The surface this binder covers combines exposed β-strand edges, hydrophobic side chains from nearby helices, and loops carrying charged and polar groups. It belongs to a restriction endonuclease subunit S from Mycoplasmoidales, possibly a single domain of it. All structures and binding outcomes here are computer predictions, and none has been measured in an experiment.

Target sequence: MDSNNNGKYCFFDRSQIVKHSDKYLFDCEAIIIPGEGTDFIPKYFHGKFDLHQRCYKIESNNPNVNTKYLYYNILKNKDYFSLVATGSTVPSLRLSNFQNFELTIHDLPTQQHIVNTILILFLKFL

Starting binder, a 65-residue minibinder: QRKVRPTDLLFTITEAFRLPNGDDLVIRYTTWLDADGKRVYEIDFIYLAPGEPPRLLRRIRYREQ

Folding the sequences together gives this model.
């Protein structure tokens, strides 16, 4: 899988460093999570991007779930993913690891309030 | 407020593979609840080539036991 750091579009691979590509595969709001490694830190992105074969793109299809709310819940629980990942040389996530993850769902206005509060706090302390 | 599992959120999870010819194979995993409240799983194999519309090569659908 090749990247081009002079490319127009974000390219997400296993590393924490966002690379670039001359092409894009997707144009959407999504959560990007590495499928292998040690940290499993998710990224949030909305726009056009390319994706490496060792990464997962996650979208909610549920109109009652805000995508940023889902992102923050996955980020809050990144240690769970590190715990359940398997493999001695390079830990890897499987689809079932996401199936066993639980979160609390509030109504949409409450989800949006939580997301907005997190954003305000990040802006204050950056 | 209620607790749910991520699969109860009707997830779409996608991975992509760059082929030797530079085209891409996309595998898309979708989960939803049918009218009877049972989980349905769908797997799409999608071929992407420059200048062409996405082409669905195969769809597999099954229900949770």
């Amino acid at each position: 899988m090749d990247s081009n750091n002079n490319g127009k579009y974000c390219f997400f691979d296993r590393s924490q460093i966002v690379k670039h590509s001359d092409k894009y595969l997707f144009d959407c709001e999504a959560i990007i999570i590495p499928g292998e490694g040690t940290d499993f830190i998710p990224k949030y992105f909305h726009g056009k991007f390319d994706l490496h074969q060792r990464c997962y793109k996650i979208e909610s299809n549920n109109p009652n779930v805000n995508t940023k709310y889902l992102y923050y819940n996955i980020l809050k629980n990144k240690d769970y993913f590190s715990l359940v990942a398997t493999g001695s040389t390079v830990p890897s996530l499987r689809l079932s690891n996401f199936q066993n993850f639980e979160l609390t769902i509030h109504d949409l206005p409450t989800q949006q309030h939580i997301v907005n509060t997190i954003l305000i706090l990040f802006l204050k302390f950056l | 407020q209620r607790k749910v599992r991520p699969t109860d959120l009707l997830f779409t999870i996608t991975e992509a593979f760059r082929l030797p010819n530079g085209d891409d194979l996309v595998i898309r995993y979708t989960t939803w609840l049918d009218a009877d409240g049972k989980r349905v799983y769908e797997i799409d194999f999608i071929y992407l080539a420059p200048g062409e519309p996405p082409r669905l090569l195969r769809r597999i659908r099954y229900r949770e036991q």

The binder's first strand pairs with target L103 and I105, and its second with the stretch from target K57 to N61. Each design makes replacements in the binder and is compared with the baseline, the best design up to that point.

We begin with T14→I/A16→R, on the second strand. T14 lies against target F26 and pairs with the backbone of K57, while A16 only grazes the surface. Predicted binding is improved, and this becomes the baseline. The binder shifts, leaving I14 against target L25, H52 and Q53. R16 forms a salt bridge with target D50 and hydrogen bonds with L51 and Q53. Added hydrophobic contact and charge pairing could both contribute.

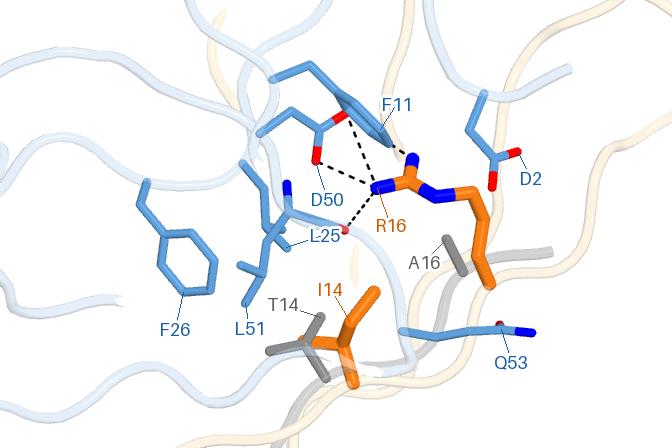
T14→I/A16→R near target L25, F26, D50, L51 and Q53, with old side chains gray, new ones orange and target residues blue. The close-ups each come from a single predicted structure, whose polar contacts are dashed; the text goes by what most predictions agree on, which may be fewer bonds.

In Q1→M/W32→Y, the glutamine rests on target T104 and H106, hydrogen bonding to the latter, and the tryptophan brushes N61. Predicted binding is unchanged. M1 keeps the packing without the hydrogen bond, which therefore seems dispensable, and Y32 stays peripheral.

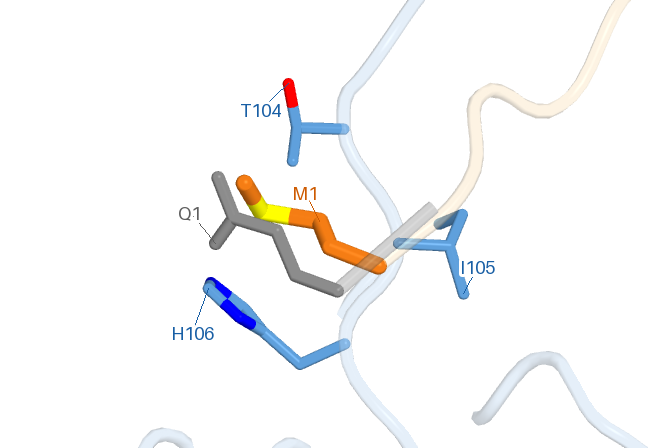
Q1→M beside target T104, I105 and H106.

L9→A/I14→T alters a loop leucine touching target I58 and L70, along with the isoleucine against L25, H52 and Q53. This is a much poorer predicted binder, with no reliable placement on the target. Both replacements remove hydrophobic bulk, a plausible cause, though their effects cannot be separated.

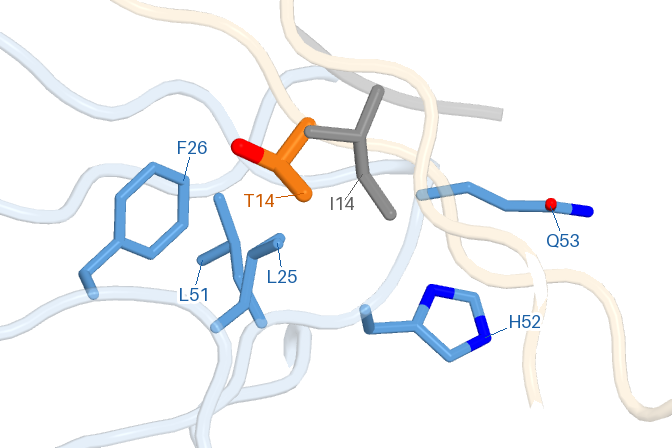
I14→T overlaid near target L25, L51, H52 and Q53.

Next comes K3→D/R5→L/W32→F. K3 and W32 have little contact with the target, while R5 forms a salt bridge with its E102. Predicted binding is greatly reduced, and the model cannot settle on a complex. Removing two positive charges and adding a negative one near target E102 may be responsible.

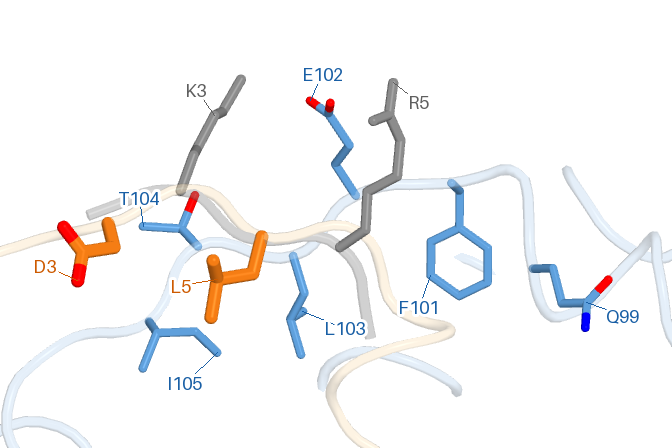
R5→L and K3→D near target E102, L103 and T104.

T12→D/R39→Y/P54→Y changes a threonine that lies on target F26 and pairs with K57, an arginine skimming L95 and Q99, and a proline against Y24 and L25. The set is predicted to weaken binding. D12 gains a salt bridge with target K57 but sits close to E59, where repulsion may offset it. Y39 reaches target Q99, and Y54 keeps only L25.

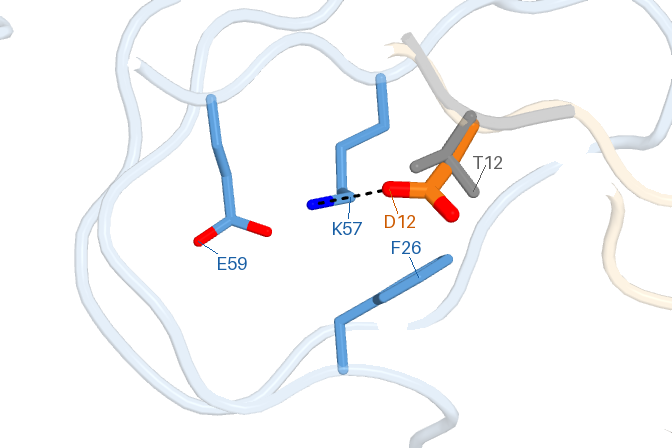
T12→D among target F26, K57 and E59.

T12→R/R39→A puts the opposite charge in place of that threonine and shortens the same outlying arginine. Predicted binding is reduced. R12 pairs with target E59 but approaches the positive K57, and A39 makes no lasting contact. A neutral residue may best suit a site flanked by both charges, although both designs also lose R39.

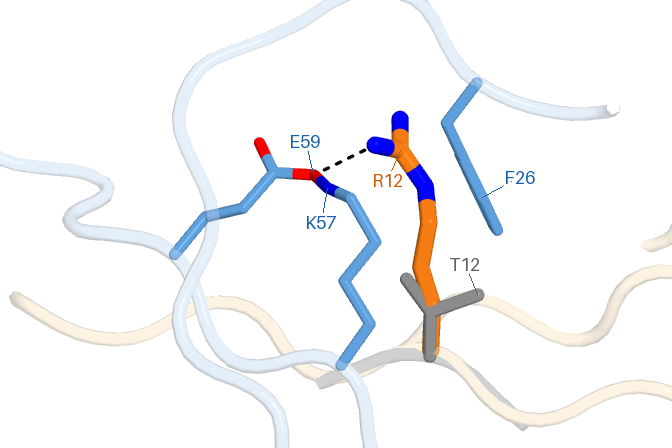
T12→R among target F26, K57 and E59.

With R16→S/I46→L, the residues in question are the arginine bound to target D50, L51 and Q53 and an isoleucine on L25. The result is a poorer predicted binder in a shifted position. S16 hardly reaches the surface, and L46 loses steady contact. Serine can neither span the arginine's distance nor supply its charge, which probably matters.

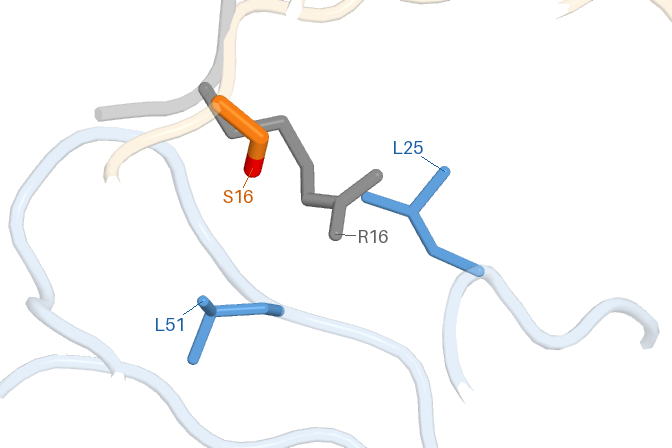
R16→S overlaid near target L25 and L51.

Q1→M/P6→L/P50→A revisits the glutamine on target T104 and H106 and replaces two loop prolines, P6 against target F101 and P50 against D22 and K23. Predicted binding is greatly improved, and all three replacements enter the baseline. L6 nestles among target I58, L70, I74 and F98, M1 adds I105, and A50 retains D22. Burying leucine in that hydrophobic pocket is the likeliest explanation, though it is not tested alone.

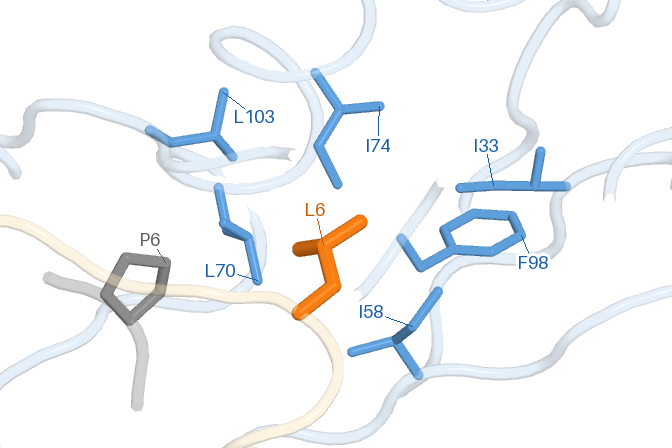
P6→L overlaid near target I58, L70, I74 and F98.

F11→M replaces the binder phenylalanine surrounded by target Y56, I58, L95 and F98. This single change is predicted to weaken binding severely, leaving no trustworthy complex. Methionine is also hydrophobic, so the site seems to need more than that, probably the broad, rigid face of an aromatic ring.

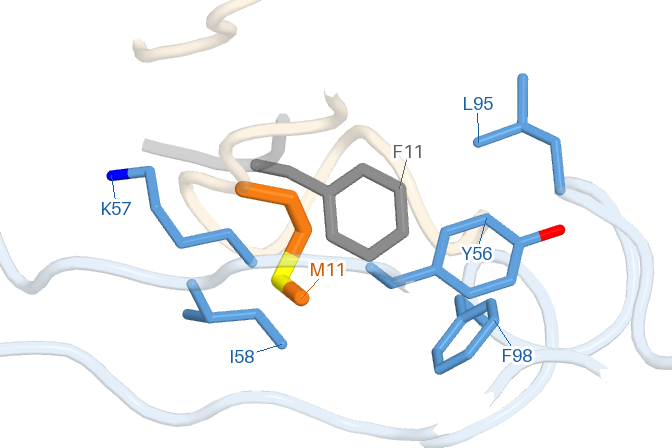
F11→M overlaid among target Y56, I58, L95 and F98.

I46→L/P53→Y concerns the isoleucine on target L25 and a proline at the fringe of Y24. The design is about as good a predicted binder as the baseline. Both new side chains make only glancing contact. This tolerance of L46 points to R16→S as the likelier cause of the earlier loss.

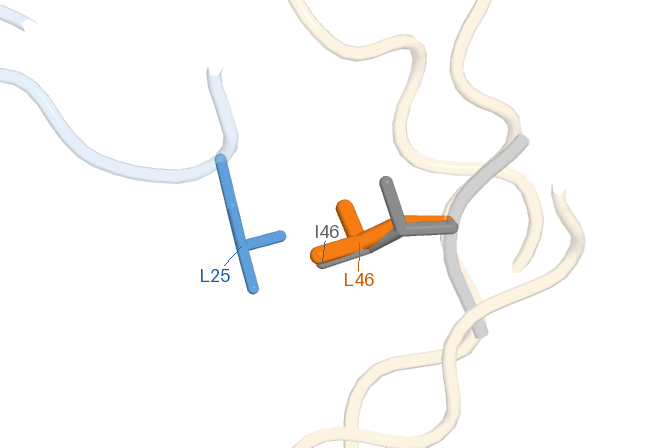
I46→L beside target L25.

At the binder's N-terminus, M1→R replaces the methionine lying along target T104, I105 and H106. Predicted binding stays about the same. R1 touches only T104, suggesting that packing at this tip contributes little.

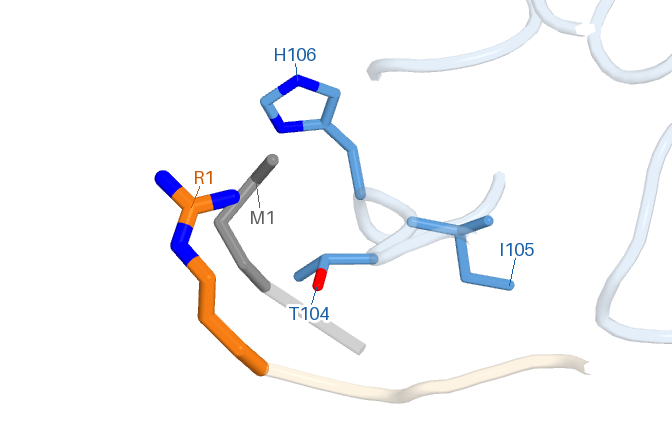
M1→R beside target T104, I105 and H106.

In E15→D/R16→H, the glutamate just brushes target Q53, while the arginine binds D50 and the backbone of L51. Predicted binding is sharply reduced, with no convincing docked arrangement. Histidine is shorter than arginine and mostly uncharged, so losing the salt bridge is a reasonable explanation, though D15 may contribute.

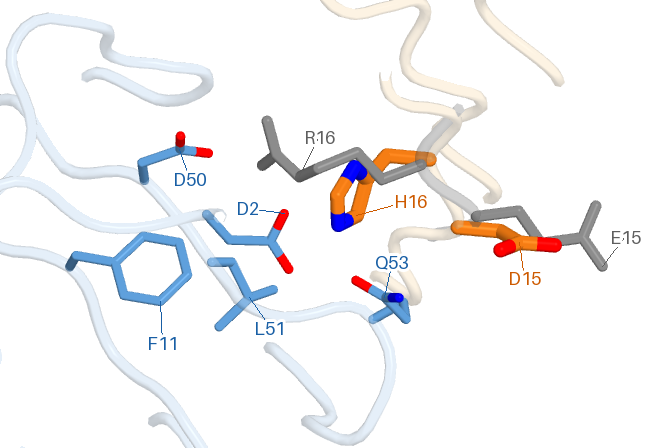
R16→H and E15→D overlaid near target D50, L51 and Q53.

E52→F swaps a loop glutamate that scarcely meets target Y24. Predicted binding is essentially unchanged. The ring makes no more contact than the acid did, so it presumably has little surface to bury itself against.

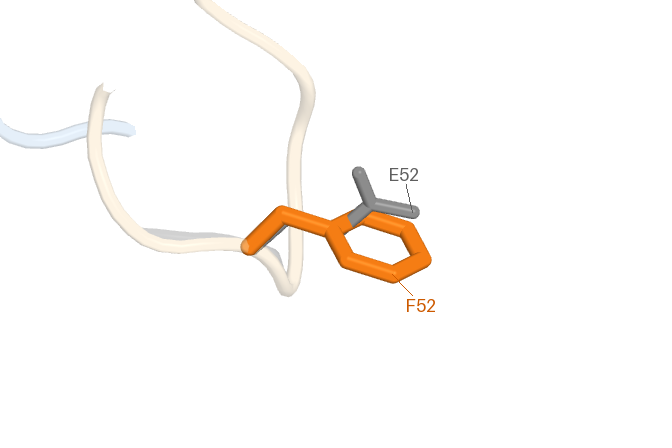
E52→F, with no target residue close enough to be drawn.

L6→A/F11→M/L48→N changes the leucine in the pocket by target I74, the phenylalanine beside Y56 and F98, and a leucine on L25. It is a far poorer predicted binder, without a dependable bound position. Since F11→M does this alone, we learn little about the other two replacements.

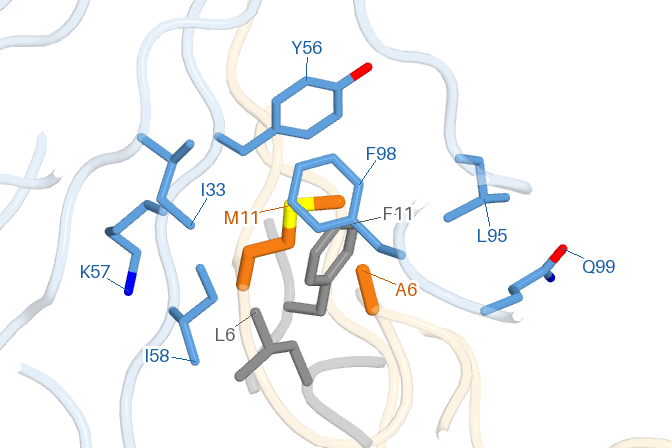
F11→M and L6→A overlaid near target Y56, I58, L95 and F98.

For D8→F/V26→A/A50→R, the old residues lie lightly on target N61, against L25 and against D22, respectively. Together the replacements are predicted to weaken binding. Yet F8 gains packing on target S60, N62 and V65, A26 still touches L25, and R50 forms a salt bridge with D22. Binder R5 does lose its bridge to target E102, but the contacts offer no clear explanation.

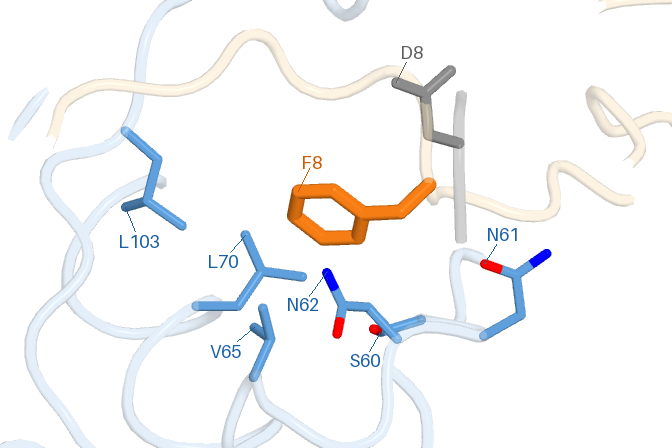
D8→F near target S60, N61, N62 and V65.

V4→I enlarges a first-strand valine that pairs with the backbone of target L103 and rests on I105. Predicted binding is improved, making this the new baseline. I4 keeps those contacts and also reaches target V65. Its extra carbon probably fills hydrophobic space while preserving the β-branched shape that suits a strand.

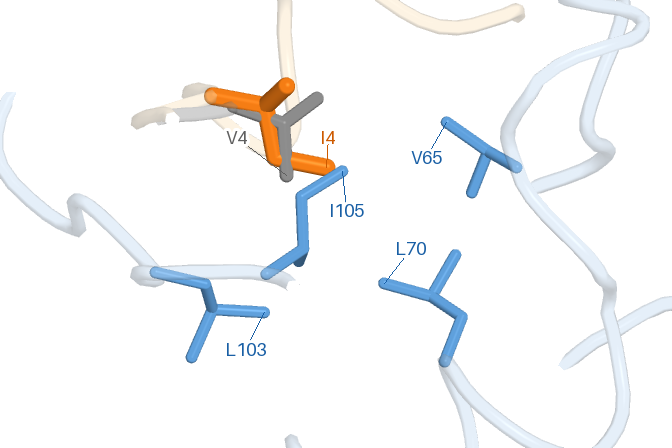
V4→I among target V65, L70, L103 and I105.

I14→P replaces the isoleucine now touching target L25, L51, H52 and Q53. The design is a poorer predicted binder. P14 keeps L51 and Q53 but loses L25 and H52. Proline covers less surface and lacks a backbone NH, and either could be costly within a strand.

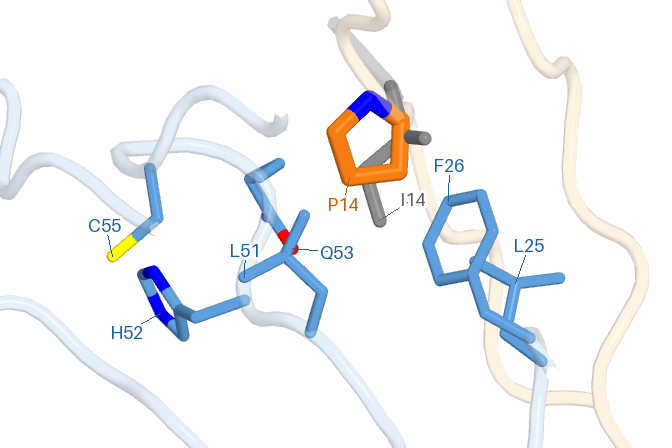
I14→P near target L25, L51, H52 and Q53.

K3→R exchanges a lysine that skims target E102, L103 and T104. Predicted binding holds level, so the lysine stays. R3 forms a salt bridge with target E102, which may add little because binder R5 already pairs with that glutamate.

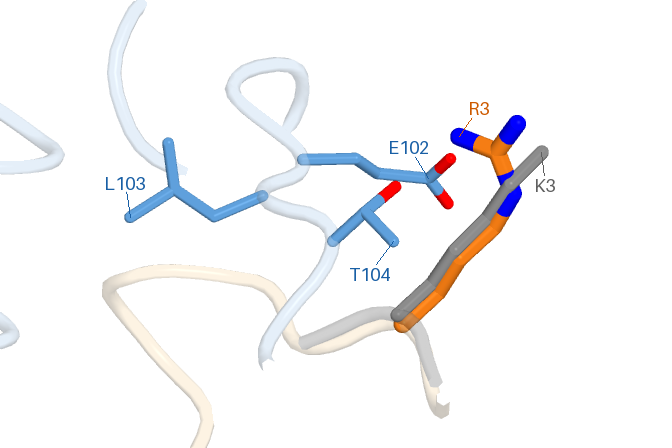
K3→R near target E102, L103 and T104.

The best design overall is the baseline reached with V4→I. It carries Q1→M/V4→I/P6→L/T14→I/A16→R/P50→A and is a much better predicted binder than the start, with a confidently modelled interface.

Final binder: MRKIRLTDLLFTIIERFRLPNGDDLVIRYTTWLDADGKRVYEIDFIYLAAGEPPRLLRRIRYREQ

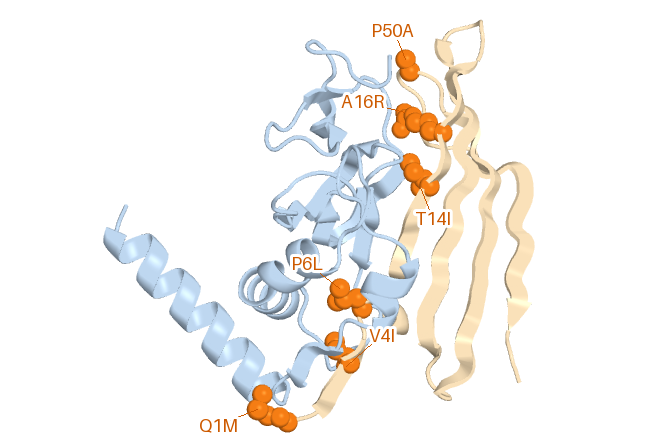
The whole final complex, with the target pale blue, the binder pale orange and side chains that differ from the start as orange spheres.

For this target, the predictions favor strands that pair with its exposed edges and carry well-fitted hydrophobic side chains. The clearest evidence is for phenylalanine at binder position 11, against target Y56, I58, L95 and F98, for isoleucine at position 4, reaching target V65 and I105, and for isoleucine over proline at position 14, beside target L25. Designs with several replacements also support leucine at binder position 6, in the pocket by target I74, and more tentatively leucine at position 9.

Around that core, the predictions favor a long, positive side chain at binder position 16 for target D50, probably another at position 5 for target E102, and neutral threonine at position 12 near target K57 and E59. They argue against shrinking the hydrophobic anchors, trading the aromatic ring for a flexible chain, or placing a charge beside a like charge. Binder positions 1, 32, 52 and 53 tolerate the replacements tried, and neither extra bulk at the rim nor an additional salt bridge reliably improves predicted binding.